How does an antibody grip a patch of greasy side chains that is interrupted by backbone polar groups and bordered by charges? That is the problem posed by this site on a HIT family protein from Propionibacteriaceae. Nobody measured binding: all structures and outcomes here are computed predictions.

Target: MSCVFCSIAEGGIPADVVARDQTGLAFLDLHPKQPGHTLVIPREHVRDLGDGAAAFARIAPLVTSTVARLKAKLGASGIKLVVNSGAEAGQEVFHLHVHLVPFYGQSEKPADREAVVGLLCGDA

Starting antibody Fv: VH: EVQLVESGPALVKPTQTLTLTCSFSGFSVTSRYFFLSWIRQPPGKALEWLALIGYRRNSDYITYSSSLKTRLTISKDTSKSQVVLTMTNMDPVDTATYYCARLLIFFIPASFYFDLWGRGTLVTVSS VL: QPVLTQPPSASGTPGQRVTISCSGSSSNIGRSGVSWYQQVPGTAPKLLIYGNNNRPSGVPDRFSGSKSATSASLAISGLQSEDEADYYCAAVDLTNGIRSVFGGGTKLTVL

Structure prediction before any mutation:
């Protein structure tokens, strides 16, 4: 099965990568809800949580390390994790993905996308 | 106002190199990632995509039409908000209106479309 | 040959419904979806439909789009004389990076 997230994982579409390992890829959303809004995907194409329980379990360390990285690098005080599983729950790309949405409380947010990229994507 | 404006010669002789410039204004590149493309249309014929470049500071993503890639070079000048296309060894069959267009992309849902087109510039290749 | 296949022409009378087909592949329409453009002779193309079935502001609701796995259709209901134009479908082929592809265009005649 081939999709836009498969293309990102293969390097066919450029993305601002925050973190990666053998199981998955974390990259910035192009239309973020908050500065640093990140998507974490398994490299394996699995449709959703129902089909992808094993893949979801395998990317859990990448999810948690990415949460820690967002908090440390951007100064986020909390991270909301969202998985929309199934079209009725708002899933629009049928490749399992975890949204990481940062919240800053009273802390100053990064000013723009370039600031976020500079803080998160420079550690290649 | 948001716009794209093509500029370049109206007439080119066979074997010469064509240089086209797309100047854009009225939108910010710092908060958004988008591509600028060149697309041509011979008189009375279909649209043909030529090349694409990612326009954002520190983003150098380029693709070319596979049939024309040896003749094309696309580059950007971020300081001038410009994209430049060169096409070598021009031939009368390359006579066309050349358009600059902005390709917007969304990951969720997956969506790729040209939301903004320049008015085009006619290039005639003749001796 | 254009990568996406469209009929070269279509016609209808005012008030009728006309459809224009677009055939592609899993590497283009199947991955990227489809967009549609209207081109009145002598002008630049104008975005008509994006993301398979969305209309930008200012496009009448009598224009609609749909997609199956690797093909798409543009429908124009309540056909009007000003709809006489060329219509192009487009997608992105994602096999080797982002490469836009167009259909060959359909000349719509309003009789």
């Amino acid at each position: 099965m081939s999709c836009v997230f498969c293309s990102i994982a293969e390097g066919g579409i450029p993305a601002d990568v925050v973190a990666r390992d053998q199981t998955g890829l974390a990259f910035l959303d192009l239309h973020p809800k908050q500065p640093g809004h990140t998507l974490v995907i398994p490299r394996e194409h699995v449709r959703d949580l129902g089909d992808g329980a094993a893949a979801f379990a395998r990317i859990a360390p990448l999810v948690t390390s990415t949460v820690a990285r967002l908090k440390a690098k951007l100064g986020a005080s909390g991270i909301k994790l969202v998985v929309n599983s199934g079209a009725e729950a708002g899933q629009e790309v049928f490749h399992l993905h975890v949204h990481l949405v940062p919240f800053y409380g009273q802390s100053e947010k990064p000013a723009d996308r370039e600031a976020v990229v500079g803080l998160l994507c420079g550690d290649a | 106002e948001v716009q794209l404006v093509e500029s370049g010669p109206a007439l080119v002789k066979p074997t010469q190199t064509l240089t086209l410039t797309c100047s854009f204004s009225g939108f910010s590149v710092t908060s958004r990632y988008f591509f600028l493309s060149w697309i041509r249309q011979p008189p009375g014929k279909a649209l043909e995509w030529l090349a694409l470049i990612g326009y954002r500071r520190n983003s150098d993503y380029i693709t070319y039409s596979s049939s024309l890639k040896t003749r094309l070079t696309i580059s950007k000048d971020t300081s001038k908000s410009q994209v430049v296309l060169t096409m070598t060894n021009m031939d009368p069959v390359d006579t066309a209106t050349y358009y600059c267009a902005r390709l917007l992309i969304f990951f969720i849902p997956a969506s790729f479309y040209f939301d903004l087109w320049g008015r085009g510039t006619l290039v005639t290749v003749s001796s | 040959q254009p990568v996406l296949t469209q009929p070269p022409s279509a016609s209808g009378t005012p008030g009728q419904r006309v459809t224009i087909s677009c055939s592609g592949s899993s590497s283009n329409i199947g991955r990227s979806g489809v967009s549609w453009y209207q081109q009145v002779p002598g002008t630049a193309p104008k975005l008509l439909i994006y993301g398979n079935n969305n209309r930008p502001s200012g496009v009448p609701d009598r224009f609609s789009g749909s997609k199956s796995a690797t093909s798409a259709s543009l429908a124009i209901s309540g056909l009007q004389s000003e709809d006489e134009a060329d219509y192009y479908c487009a997608a992105v082929d994602l096999t080797n990076g982002i490469r836009s592809v167009f259909g060959g265009g359909t000349k719509l005649t309003v009789l």

Antibody residues carry H: (heavy) or L: (light), and target residues have no prefix. Numbering runs sequentially along each chain. Every candidate is made from the template, the best design so far.

What does H:Y61P + L:I98F do to the starting design?

Result: The pair is predicted to be harmful and is dropped. In CDR-H2, H:Tyr61 hydrogen-bonds to the Gly12 backbone and rests against Pro14, whereas proline keeps only the Pro14 contact. In CDR-L3, L:Phe98 meets Ile13 as isoleucine did. The lost hydrogen bond is a plausible cause, though neither swap is tested alone.

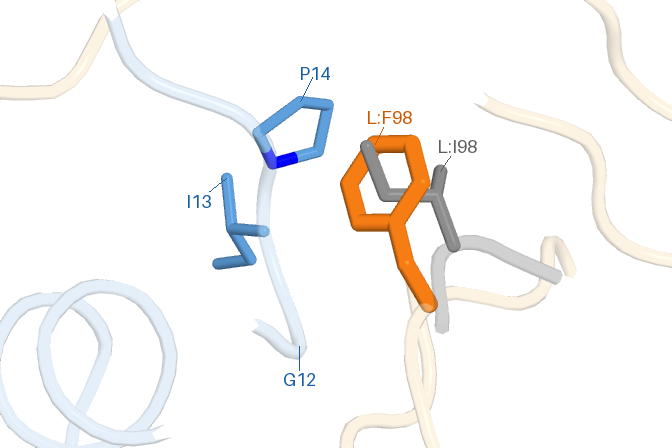
L:I98F beside Gly12, Ile13 and Pro14, with the old side chain gray, the new one orange and target residues blue. Here and below, any dashes link polar atoms that lie close in one sampled model; only those that persist from model to model count as bonds in the text.

How does CDR-H3 respond to H:I105T + H:P109A?

Result: These swaps are predicted to be very harmful, so the template stays. H:Ile105 lies against Leu30 and hydrogen-bonds through its backbone to His31, while H:Pro109 touches Glu92. The candidate cannot be placed reliably, so reduced hydrophobic contact and a floppier loop are only possible explanations.

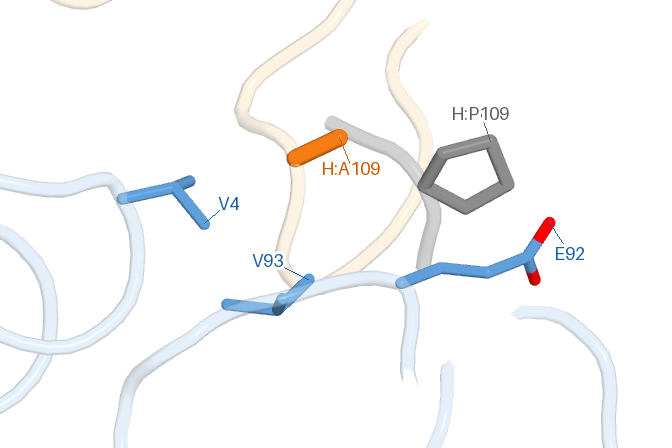
H:P109A overlaid on the template's pose, near Val4, Glu92 and Val93.

What about H:P109N + H:A110L, in the same loop?

Result: The prediction is again severely harmful, and the candidate is discarded. The original residues touch Glu92 and Val4, respectively, but their replacements yield no trustworthy complex. Proline may shape the loop, and leucine may crowd the space that alanine occupies.

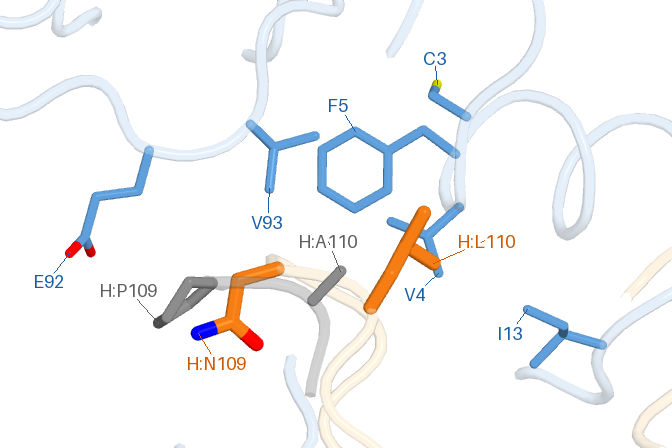
H:P109N + H:A110L overlaid on the template's pose, near Val4, Phe5 and Glu92.

What follows from installing two asparagines, H:I108N + L:R31N?

Result: The change is predicted to be harmless but no improvement, leaving the template in place. H:Ile108 contacts Phe5, Leu39 and Val93; asparagine retains only Val93. In CDR-L1, arginine's hydrogen bonds to Ser2 and Ser7 give way to a bond with the Ser2 backbone. L:Leu94 gains contact with Val4 and a backbone hydrogen bond to Ser7, which may compensate.

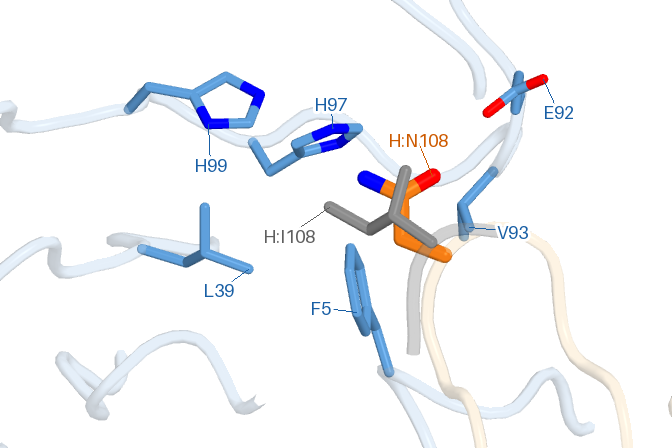
H:I108N among Phe5, Leu39, Val93 and His97.

How does H:T30Q + H:Y61R fare?

Result: It comes out harmful in the prediction and is set aside. Position H:30, in CDR-H1, only grazes Glu114 either way. H:Arg61 bonds to the Gly11 backbone and touches Gly12 but leaves Pro14, while H:Tyr33 gains contacts with Ala15 and Asp16. Both replacements of H:Tyr61 forfeit its Gly12 hydrogen bond, suggesting that tyrosine suits this loop.

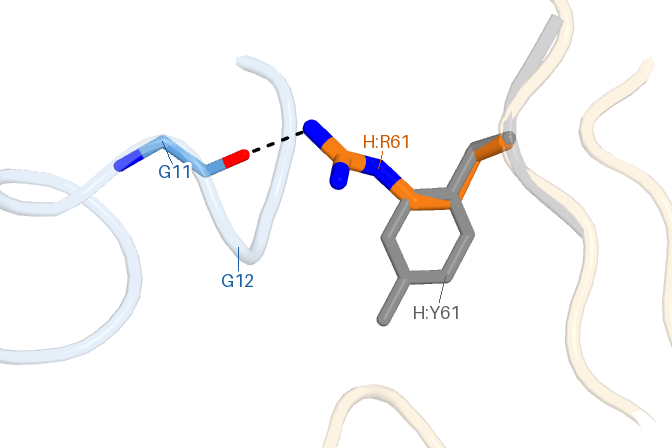
H:Y61R near Gly11 and Gly12, with the old binder overlaid on the new pose.

What is the effect of H:R56I + H:I105V?

Result: The modelled effect is harmful, and neither swap is kept. H:Ile56 reaches Pro14, where arginine had no stable partner, and H:Arg32 picks up Val117. H:Val105 preserves the Leu30 contact and the His31 bond. These contacts do not explain the decline.

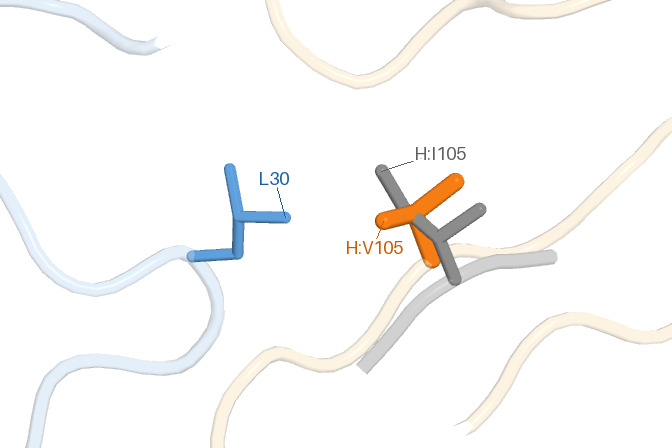
H:I105V next to Leu30.

What happens when H:F107Q + H:F112L replaces two CDR-H3 rings?

Result: This is predicted to be strongly harmful, and the template stands. H:Phe107 nestles among Ile8, Ile13, Phe27 and Leu30. Glutamine keeps the latter two and bonds to the Leu30 backbone, but loses both isoleucines. H:Leu112 also lets go of Val4. A hydrogen bond seems poor payment for so much nonpolar contact.

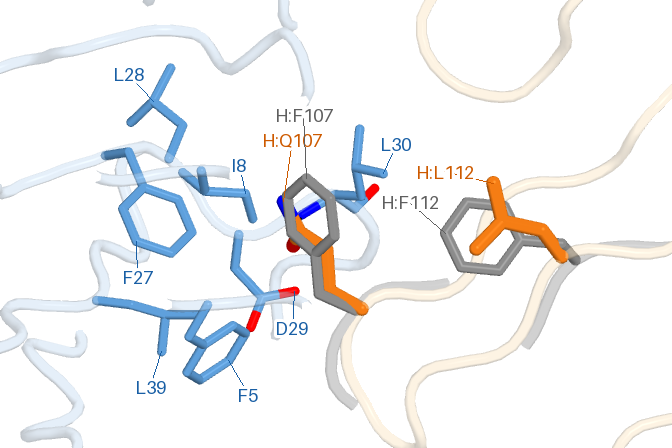
H:F107Q + H:F112L with Ile8, Phe27 and Leu30.

Where does H:I105T + H:I108V lead?

Result: A very harmful prediction rules it out. The isoleucines cover Leu30 and the Phe5, Leu39 and Val93 cluster, while the candidate's placement is uncertain. Threonine at H:105 now features in two large setbacks, and H:108 has tolerated asparagine, so suspicion falls on H:I105T, without proof.

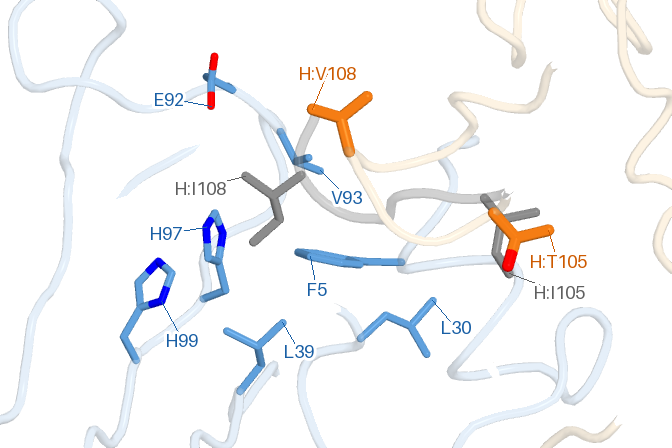
H:I105T + H:I108V overlaid on the template's pose, near Phe5, Leu30, Leu39 and Val93.

What do two tyrosines, H:R56Y + H:R57Y, do in CDR-H2?

Result: They are predicted to be neutral and are not adopted. Neither arginine engages the target consistently. H:Tyr56 bonds to the Pro14 backbone and leans on Pro14 and Asp16, H:Tyr57 meets Glu114, and H:Tyr33 gains Arg113. Covering charged groups may cost as much in lost hydration as the added contact returns.

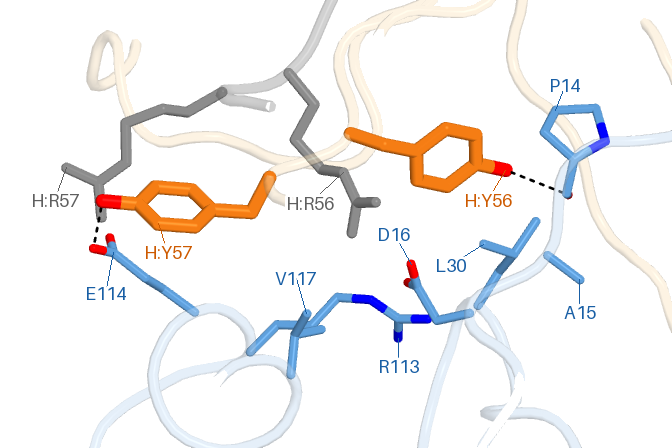
H:R56Y + H:R57Y near Pro14, Asp16 and Glu114.

How does H:F106Q + H:F112L compare with the template?

Result: The pair is computed to be harmless, with no gain to carry forward. Glutamine touches His31 as phenylalanine did, so a ring seems unnecessary there. H:Leu112 merely brushes Val4, H:Phe107 loses Ile13 and H:Ile108 loses Val93. Tolerance of H:F112L here points toward H:F107Q as the earlier liability.

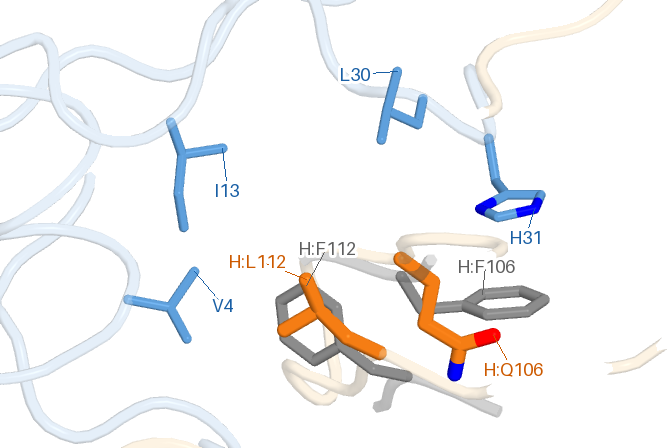
H:F106Q + H:F112L with Val4, Ile13, Leu30 and His31.

What comes of the nonpolar swaps H:F107L + L:L94I?

Result: They are predicted to be highly harmful together and are rejected. In the template, H:Phe107 sits in its hydrophobic cluster and L:Leu94 touches Ile13. No dependable arrangement emerges for the candidate. Leucine may be too small to stand in for the ring.

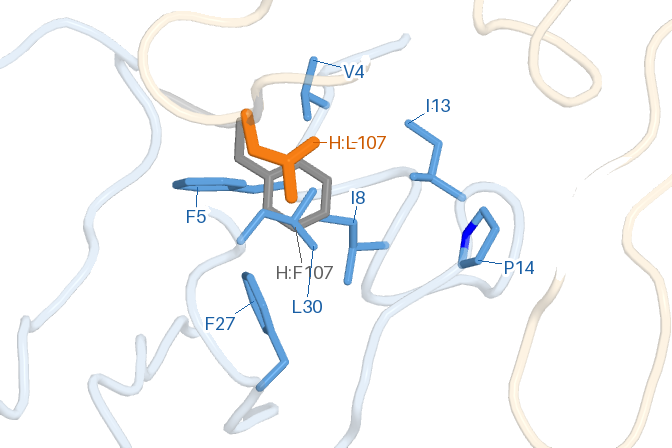
H:F107L amid Ile8, Ile13, Phe27 and Leu30.

What if H:S31D + H:F106K introduces two charges?

Result: The combination is predicted to be helpful and becomes the template. H:Asp31 skims Leu30, where serine had no lasting contact, and H:Lys106 keeps the His31 contact. H:Tyr61 settles against Gly12, while H:Phe107 loses Ile13. No salt bridge appears, and these small shifts leave the gain unexplained.

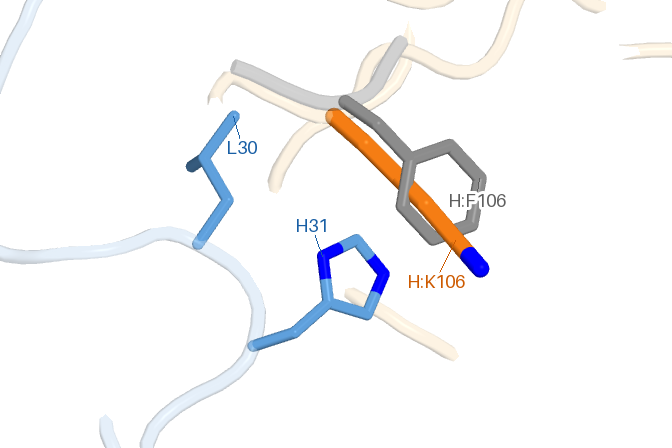
H:F106K beside Leu30 and His31.

On this template, what does H:R56D + L:L94I do?

Result: The prediction is helpful, and both swaps join the template. L:Ile94 extends leucine's Ile13 contact to Cys3 and Val4. H:Arg56, which now touches Pro14, becomes an aspartate close to the similarly charged Glu114. Its neighbour H:Arg57, however, gains salt bridges to Asp16 and Glu114, despite approaching Arg113. The bridges and wider packing may outweigh the repulsions. The presence of L:L94I here also suggests that H:F107L drove the earlier loss.

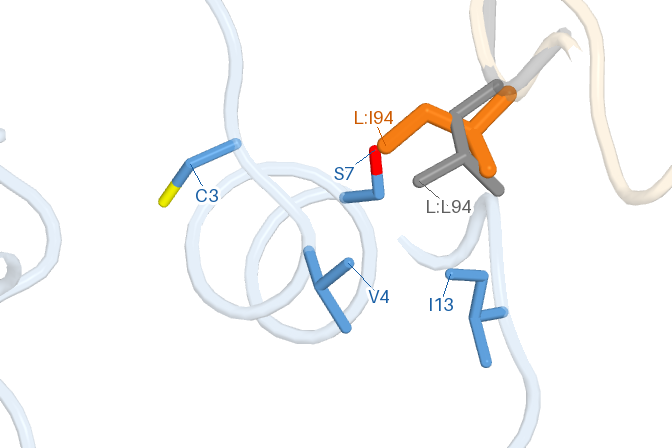
L:L94I with Cys3, Val4, Ser7 and Ile13.

How does the design take H:Y33W + H:I105E?

Result: The candidate is predicted to be very harmful and is not kept. H:Tyr33 bonds to the Pro14 backbone and touches Pro14 and Leu30, and H:Ile105 also rests on Leu30. The new contacts cannot be assigned with confidence. Glutamate probably suits leucine poorly, and tryptophan lacks tyrosine's hydroxyl.

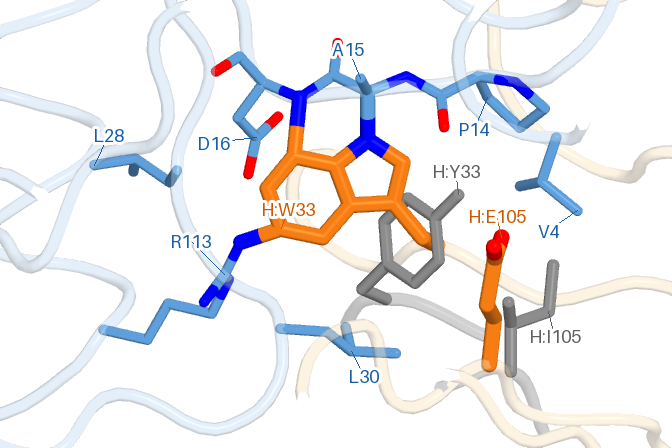
H:Y33W + H:I105E overlaid on the template's pose, near Pro14, Asp16 and Leu30.

The best design carries H:S31D + H:R56D + H:F106K + L:L94I. It is predicted to be far better than the start, with a confidently modelled interface.

Final sequence: VH: EVQLVESGPALVKPTQTLTLTCSFSGFSVTDRYFFLSWIRQPPGKALEWLALIGYDRNSDYITYSSSLKTRLTISKDTSKSQVVLTMTNMDPVDTATYYCARLLIKFIPASFYFDLWGRGTLVTVSS VL: QPVLTQPPSASGTPGQRVTISCSGSSSNIGRSGVSWYQQVPGTAPKLLIYGNNNRPSGVPDRFSGSKSATSASLAISGLQSEDEADYYCAAVDITNGIRSVFGGGTKLTVL

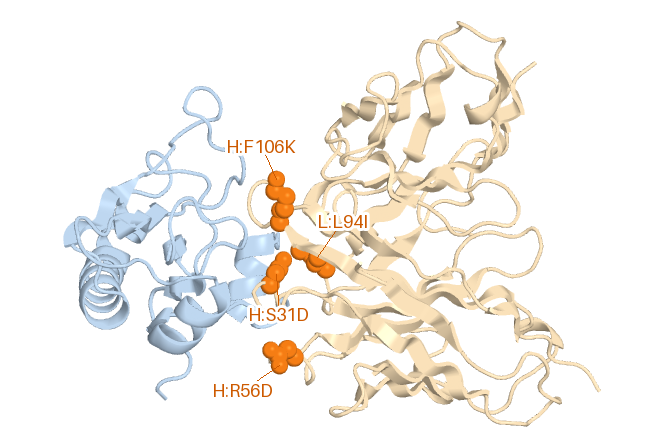
The whole final complex, with the target pale blue, the binder pale orange and side chains that differ from the start as orange spheres.

For this target, the predictions favor a hydrophobic CDR-H3, with phenylalanine at H:107 against Ile8 and Leu30, isoleucine at H:105 on Leu30, and proline at H:109 by Glu92. Around it, they favor tyrosines at H:33 and H:61 bonding to the Pro14 and Gly12 backbones, isoleucine at L:94 across Cys3, Val4 and Ile13, and an acidic H:56 beside an H:Arg57 that reaches Asp16 and Glu114. Position H:106 accepts a long polar or positively charged side chain, and H:108 and H:112 show some latitude. Because the swaps come in pairs, these assignments are inferences. The predictions argue against shrinking H:105 or H:107 or making them polar, replacing H:Pro109, and giving up the tyrosines' hydrogen bonds.